Substitutions in a nanobody designed against a RelE family toxin

The target was the RelE family toxin component of a toxin-antitoxin system from Clostridium.

Target sequence: MDIGYSDKKVQKICENKKEAIKKLGQDVALKMFQRLQWIAKAPNLDFFNTSYKFLRLHKLSGNYDGMYALDINKQYRLIFYPCNEEGEPDTESDFKSISIVTIQEVSKHYE

Starting nanobody, numbered sequentially along the chain: QVQLQESGGGLVQPGGSLRLSCAASGTGSSIEVMGWYRQAPGKERELVASIFSDGVTFYAESVEGRFTISRDNVKNTLYLQMNSLKPEDTAMYYCRDFMSGSWGQGTQVTVSS

Predicted starting complex, target first:
């Protein structure tokens, strides 16, 4: 899949090892890079509903409406939008048709 | 149509080793990602390990450090080296091609004294 970023701060964290370790700590940073590698190799978003189910792909609500999460560990999540072929947010299409995601943030999960 | 055939299962004592094989046939197309699942009696089928064609892997926490997944892209064959086997590893082991969703028939692994 193709990976985009919502802003340059998020991109720097996701693409720079030193920045990721500084912001997230080493354990979370390494696990985040592993998830990003799997996303890059996956053919479409449905891969995480059928093959890599242990990452618990799920829809968010409230302030994150239209966004989805994948687990990094018990405390951290990778939050993103599914996108159409133009790179625009797409919450209506089947996951088998989603080959682009935009990373919104890496955030600590409370509760 | 991808066809998958597992082999290498059997009865082994705790601490023993087995090597599972899965031969893929029926297509000349690239197989991007394959994996091993297992299903113990009364439990759901779970992903044990997977490998992409470029060697990127995943291991379930319960088998990490004990099991090694590998593949031969020339022969289209998937392997699972299982070391330090425990009774909890007793299950039917299934090979899967993730892109087609195809499953093998399974090979039984039984770890018992």
């Amino acid at each position: 899949m193709d990976i985009g970023y919502s802003d340059k701060k998020v991109q720097k964290i996701c693409e720079n090892k030193k920045e990721a370790i500084k912001k997230l700590g080493q354990d979370v940073a390494l696990k985040m890079f592993q998830r990003l590698q799997w996303i890059a190799k996956a053919p479409n978003l449905d891969f995480f509903n059928t093959s890599y189910k242990f990452l618990r792909l799920h829809k968010l609500s409230g302030n994150y409406d239209g966004m989805y999460a994948l687990d990094i560990n018990k405390q951290y999540r990778l939050i993103f939008y599914p996108c159409n072929e133009e790179g625009e947010p797409d919450t209506e299409s089947d996951f088998k048709s989603i080959s682009i995601v935009t990373i919104q943030e890496v955030s600590k999960h409370y509760e | 149509q991808v066809q998958l055939q597992e082999s290498g299962g059997g009865l082994v004592q705790p601490g023993g080793s087995l090597r599972l094989s899965c031969a893929a046939s029926g297509t000349g197309s690239s197989i991007e990602v394959m994996g091993w699942y297992r299903q113990a009696p009364g439990k759901e089928r779970e992903l044990v390990a997977s490998i992409f064609s470029d060697g990127v892997t995943f291991y379930a926490e319960s088998v990490e450090g004990r099991f090694t997944i590998s593949r031969d892209n020339v022969k289209n064959t998937l392997y699972l080296q299982m070391n330090s086997l425990k009774p909890e590893d007793t299950a039917m082991y299934y090979c899967r091609d993730f892109m087609s969703g195809s499953w093998g028939q399974g090979t039984q692994v039984t770890v018992s004294s």

All structures were computed rather than measured, and each outcome rests on a predicted score for the interface.

The first trial changed the nanobody's glutamate 32 to serine in CDR1 and phenylalanine 52 to isoleucine in CDR2, and the variant was far inferior to the starting design by the score. Glu32 had made no steady contact with the target, whereas Phe52 had rested against the target's Lys41 and Phe47. After the change, the nanobody could not be placed on the target with confidence. Loss of the aromatic ring seemed the likelier cause, although the two substitutions were not tested apart.

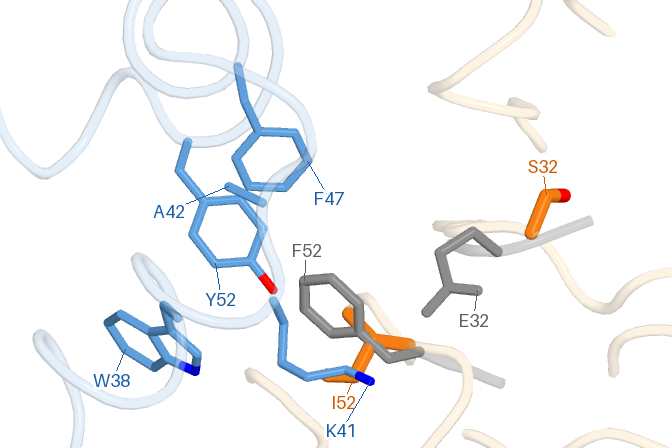
Glutamate 32 to serine and phenylalanine 52 to isoleucine are overlaid on the earlier pose, with old side chains in gray, new ones in orange and target residues, including Lys41 and Phe47, in blue. Throughout, dashed lines are the polar contacts of just the one model drawn; the discussion ignores those that don't recur across predictions.

Trial 2 changed valine 56 to aspartate in CDR2 and proved far inferior by the score. Val56 had lain against the target's Gln37, a helix residue, and no reliable complex was predicted with aspartate. A carboxylate is costly to remove from water unless it finds a suitable partner, so this site probably tolerated the charge poorly.

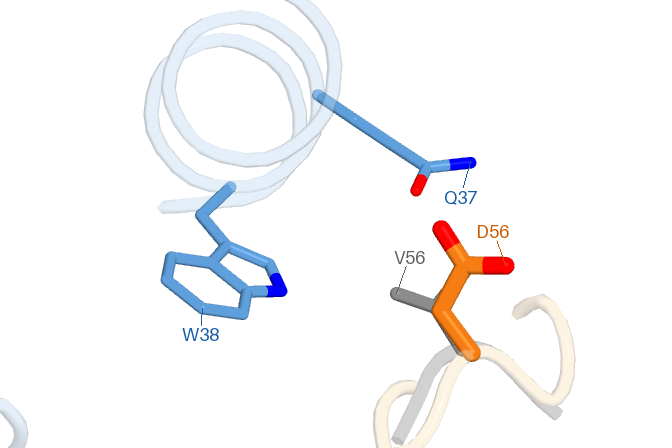
Valine 56 to aspartate is overlaid on the earlier pose beside the target's Gln37 and Trp38.

Trial 3 combined valine 33 to threonine in CDR1 with phenylalanine 52 to tyrosine. By the score, the pair was greatly inferior to the starting design. Val33 had only grazed the target's Phe47, which the nanobody's Phe52 also touched, and the variant had no dependable placement. Each substitution introduced a hydroxyl group near a nonpolar contact, and either or both could have been responsible.

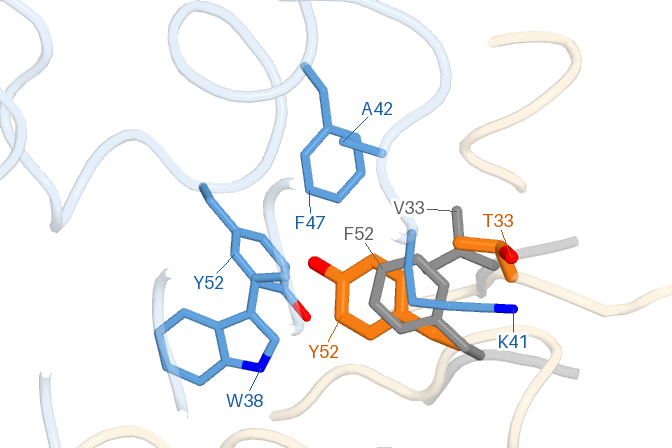
Valine 33 to threonine and phenylalanine 52 to tyrosine are laid onto the earlier pose near the target's Lys41 and Phe47.

In trial 4, phenylalanine 58 to isoleucine in CDR2 gave a design far inferior by the score. Phe58 had met an aromatic patch formed by the target's Trp38, Tyr52 and Phe54, but the prediction with isoleucine was too uncertain to assign contacts. Isoleucine is also hydrophobic, which suggested a problem of shape, perhaps its branching close to the backbone.

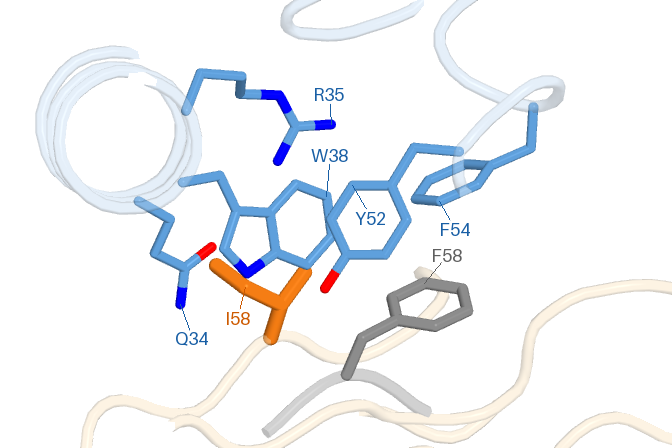
Phenylalanine 58 to isoleucine is shown with the target's Trp38, Tyr52 and Phe54.

Trial 5 paired phenylalanine 52 to tyrosine with aspartate 54 to threonine, both in CDR2, and was also far inferior by the score. Both original residues had touched the target's Lys41, with Asp54 forming a salt bridge to it. No convincing complex emerged for the variant. Threonine cannot supply a negative charge, but the cost of that loss could not be separated from the effect of the tyrosine.

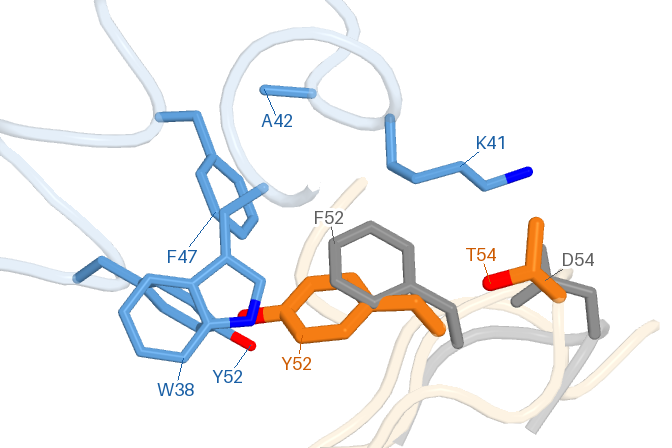
Phenylalanine 52 to tyrosine and aspartate 54 to threonine are superimposed on the earlier pose by the target's Lys41 and Phe47.

Trial 6 changed serine 50 to arginine in CDR2. The result was inferior by the score, and by a wide margin. The serine had formed a hydrogen bond to the target's Tyr52, a loop residue, while the arginine variant found no clear position. A long, charged side chain probably could not fit where a small hydroxyl had served.

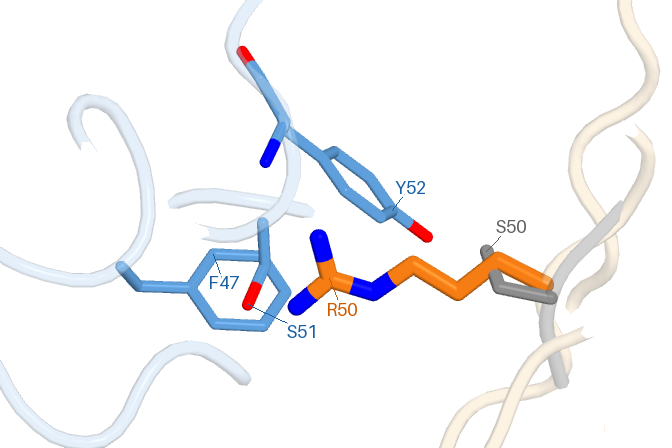
Serine 50 to arginine is overlaid on the earlier pose near the target's Phe47, Ser51 and Tyr52.

Valine 56 to histidine, in trial 7, was far inferior to the starting design by the score. The valine's contact with the target's Gln37 gave way to an uncertain arrangement of the two proteins. Taken with the aspartate result, this suggested that position 56 suited a compact nonpolar side chain better than a polar one.

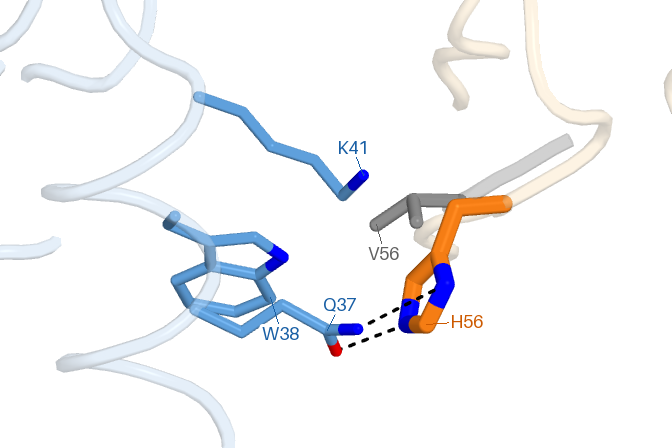
Valine 56 to histidine is shown beside the target's Gln37, Trp38 and Lys41.

Trial 8 changed phenylalanine 52 to tyrosine and phenylalanine 58 to tyrosine, and by the score it was greatly inferior. The first ring had contacted the target's Lys41 and Phe47, and the second the patch around the target's Trp38. Both rings remained, yet no trustworthy interface was predicted. An added hydroxyl may have been crowded or left without a partner. Tyrosine at nanobody position 52 had now appeared in three far inferior variants, though never alone.

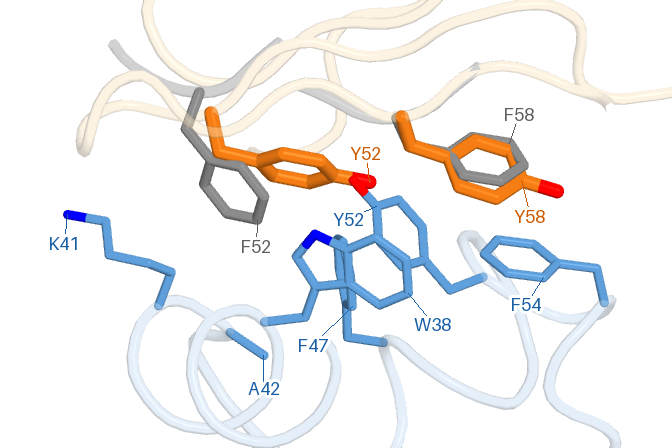
Phenylalanines 52 and 58, each changed to tyrosine, are laid onto the earlier pose among the target's Trp38, Lys41, Phe47 and Phe54.

In trial 9, serine 50 to threonine left the design far inferior by the score. Threonine kept a hydroxyl like the one that had bonded to the target's Tyr52, but the complex could no longer be modelled with confidence. Because the only addition was a methyl group, the result pointed to very little spare room at this position, as the arginine had.

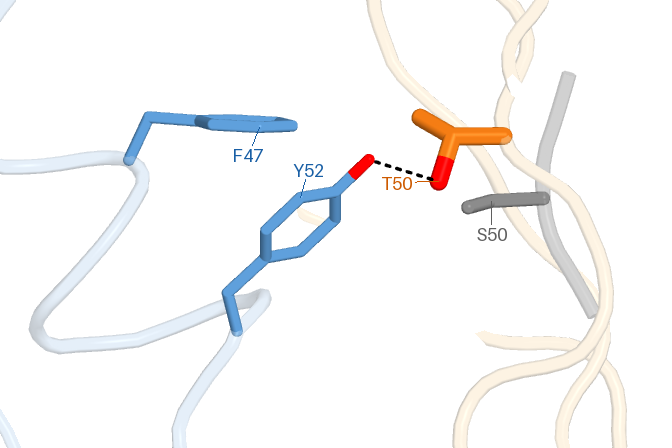
Serine 50 to threonine is shown with the target's Phe47 and Tyr52.

Trial 10 joined phenylalanine 52 to leucine with phenylalanine 58 to lysine. This variant was far inferior by the score. It lacked the CDR2 rings that had met the target's aromatic residues, and its position on the target was unresolved. Lysine's charge may have suited that nonpolar surface poorly, or leucine may have covered too little of the target's Lys41 and Phe47.

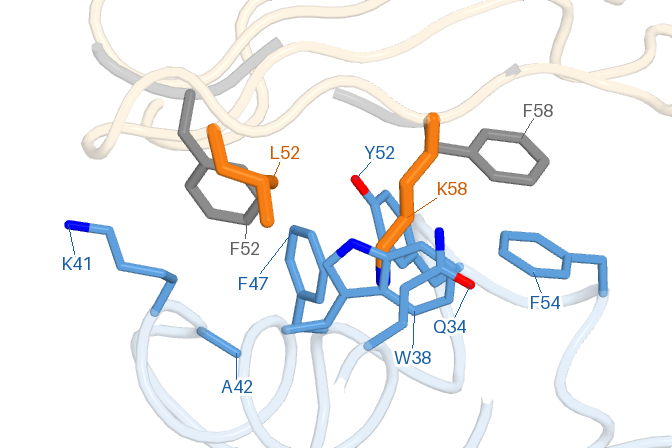
Phenylalanine 52 to leucine and phenylalanine 58 to lysine are overlaid on the earlier pose near the target's Trp38, Lys41, Phe47 and Phe54.

Trial 11 changed phenylalanine 98 to leucine in CDR3, and the variant was superior to the starting design by the score. Phe98 had pressed against the target's Phe47, Ser51 and Tyr52. Leu98 gave up the contact with Phe47, kept those with Ser51 and Tyr52, and gained a backbone hydrogen bond to Ser51. The smaller side chain plausibly let the main chain settle within bonding distance while still offering a nonpolar surface. This became the best design so far, and Leu98 was carried forward.

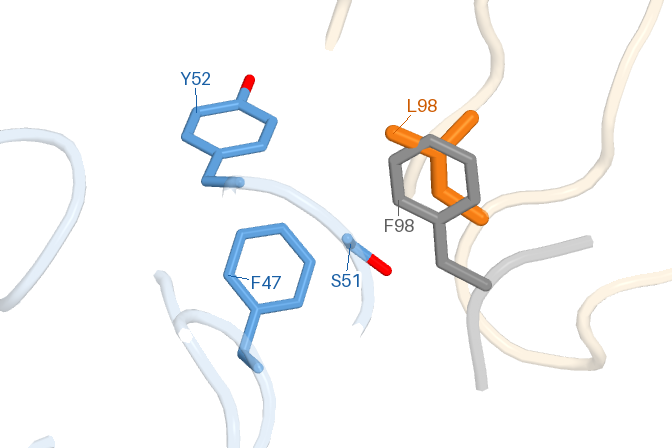
Phenylalanine 98 to leucine is shown against the target's Phe47, Ser51 and Tyr52.

Trial 12 combined serine 50 to leucine with leucine 98 to tyrosine and was far inferior by the score to the best design so far. The replaced residues had formed hydrogen bonds to the target's Tyr52 and Ser51, respectively, and the variant yielded no reliable contacts. Leucine removed the hydroxyl at position 50 and added bulk, while tyrosine returned a large ring to position 98. Either could have crowded this stretch of the target.

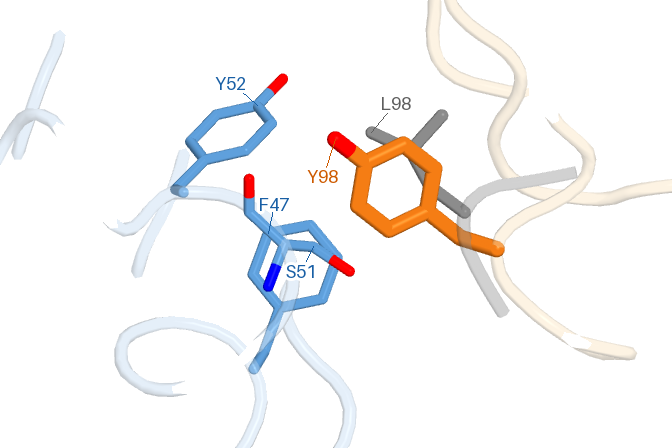
Leucine 98 to tyrosine is superimposed on the earlier pose beside the target's Phe47, Ser51 and Tyr52.

In trial 13, serine 50 to threonine came with aspartate 54 to glutamine. By the score, the result was greatly inferior. The substitutions affected both the hydrogen bond to the target's Tyr52 and the salt bridge to its Lys41, and the predicted placement became doubtful. Threonine alone had been enough for a large setback in trial 9, so this trial revealed little about glutamine.

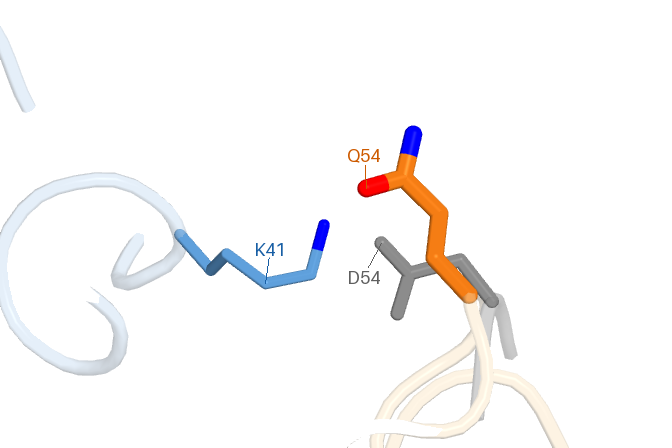
Aspartate 54 to glutamine is laid onto the earlier pose next to the target's Lys41.

Trial 14 changed phenylalanine 52 to methionine, which proved far inferior by the score. The ring had lain against the target's Lys41 and Phe47, and without it no well-defined complex was predicted. Here position 52 was changed alone. Methionine is nonpolar but flexible, so the site appeared to need more than hydrophobicity, probably a rigid, flat face against the lysine's hydrocarbon chain and the neighboring ring.

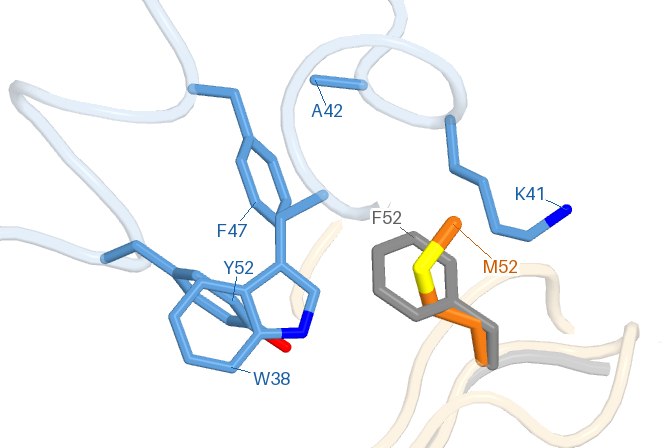
Phenylalanine 52 to methionine is overlaid on the earlier pose near the target's Lys41 and Phe47.

Trial 15 changed phenylalanine 58 to alanine, and by the score the variant was far superior to the best design so far. In that design, Phe58 had touched the target's Trp38 and Phe54, whereas Ala58 touched its Trp38 and Tyr52. Contacts also appeared elsewhere: the nanobody's framework residue Tyr37 formed a hydrogen bond to the backbone of the target's Ser51, and Leu98 reached the target's Phe47.

These gains suggested that removing the ring let the nanobody seat more closely. Isoleucine, tyrosine and lysine would all have freed less room, although they had been tried before Leu98 was present. A large side chain could evidently contact the target and still be a poorer choice than a small one. Ala58 was carried forward with Leu98.

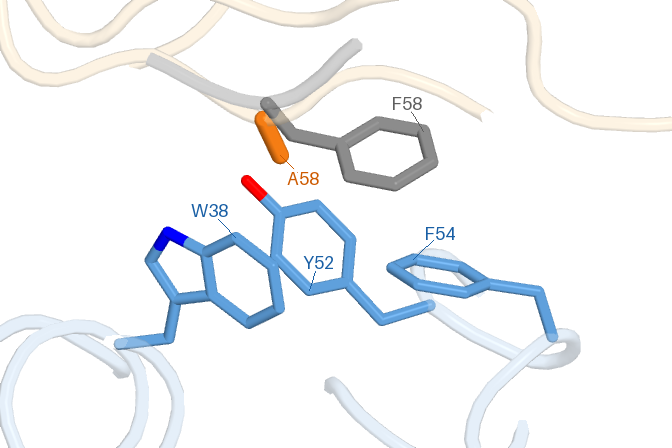
Phenylalanine 58 to alanine is shown with the target's Trp38, Tyr52 and Phe54.

Trial 16 paired valine 33 to phenylalanine with phenylalanine 52 to glycine. The pair was far inferior by the score to the best design so far. Both original residues had rested on the target's Phe47, and the variant could not be positioned reliably. A ring at position 33 apparently did not replace the one removed from position 52, though it may also have caused a clash of its own.

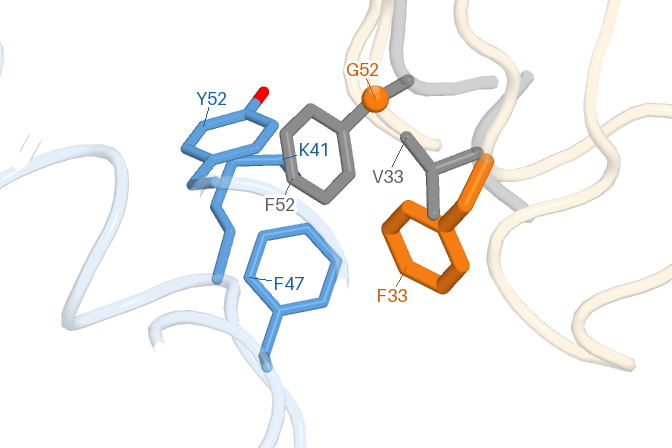
Valine 33 to phenylalanine and phenylalanine 52 to glycine are laid onto the earlier pose by the target's Lys41, Phe47 and Tyr52.

Leucine 98 to arginine, in trial 17, was greatly inferior by the score. Leu98 had nestled among the target's Phe47, Ser51 and Tyr52 while keeping its backbone hydrogen bond, and no credible arrangement was found with arginine. A long, charged side chain was probably a poor match for a site that accommodated a medium-sized nonpolar one.

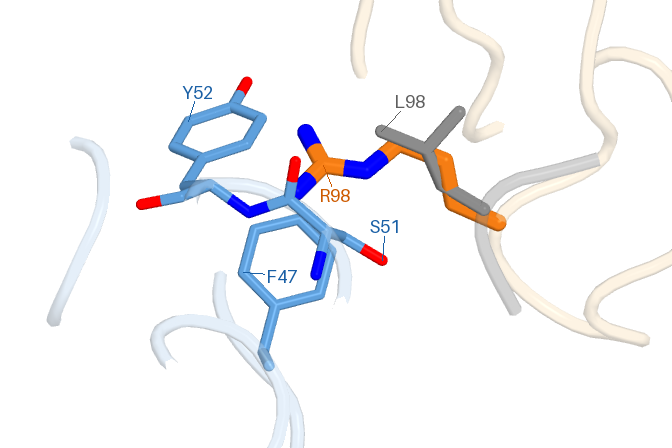
Leucine 98 to arginine is overlaid on the earlier pose among the target's Phe47, Ser51 and Tyr52.

Trial 18 combined phenylalanine 52 to tryptophan in CDR2 with methionine 99 to isoleucine in CDR3, and the result was superior by the score. Trp52 kept the contacts with the target's Lys41 and Phe47 and added a hydrogen bond to the target's Tyr52. Ile99 retained methionine's contact with the target's Pro43 and also reached its Phe47. Tryptophan offers a flat aromatic face together with a hydrogen bond donor, and isoleucine a compact nonpolar surface, so either or both may have helped. Both substitutions were kept.

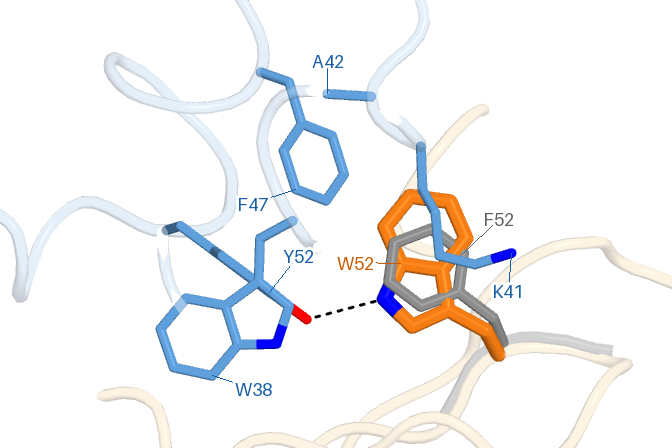
Phenylalanine 52 to tryptophan is shown with the target's Lys41, Phe47 and Tyr52.

The best design overall therefore carried Trp52, Ala58, Leu98 and Ile99. It was far superior to the starting design by the score, and its interface was predicted with confidence.

Final sequence: QVQLQESGGGLVQPGGSLRLSCAASGTGSSIEVMGWYRQAPGKERELVASIWSDGVTAYAESVEGRFTISRDNVKNTLYLQMNSLKPEDTAMYYCRDLISGSWGQGTQVTVSS

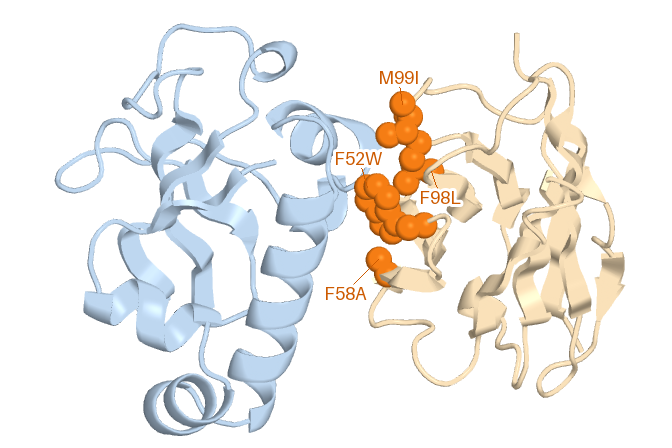
The whole final complex is shown with the target in pale blue, the nanobody in pale orange and the side chains that differ from the start as orange spheres.

Against this target, the predictions favored a close, largely nonpolar fit around the target's Phe47 and Tyr52, extending to its Trp38 and Lys41. On the nanobody, they favored phenylalanine or tryptophan at position 52, a small alanine at 58 and a medium-sized leucine at 98, with tryptophan and Ile99 supported only as a pair. They also favored keeping Ser50 as a small hydrogen bonding partner and Val56 as a compact nonpolar contact. Val33 against the target's Phe47 and the negatively charged Asp54 opposite its Lys41 were retained, although neither was changed alone. Nanobody residues that were never varied completed the modelled interface: framework Leu47 lay against the target's Tyr52 and Phe54, while Tyr37, Thr57 and Arg96 formed hydrogen bonds with the target's Ser51, Trp38 and Thr50, respectively.

The predictions disfavored the larger residues tried at nanobody position 50, polar or charged ones at 56, isoleucine at 58 and arginine at 98. They also disfavored every variant with tyrosine or a nonaromatic residue at 52, though only methionine was tested alone. Overall, they favored keeping a flat ring against the target's Lys41 and Phe47 while trimming bulk at nanobody positions 58 and 98.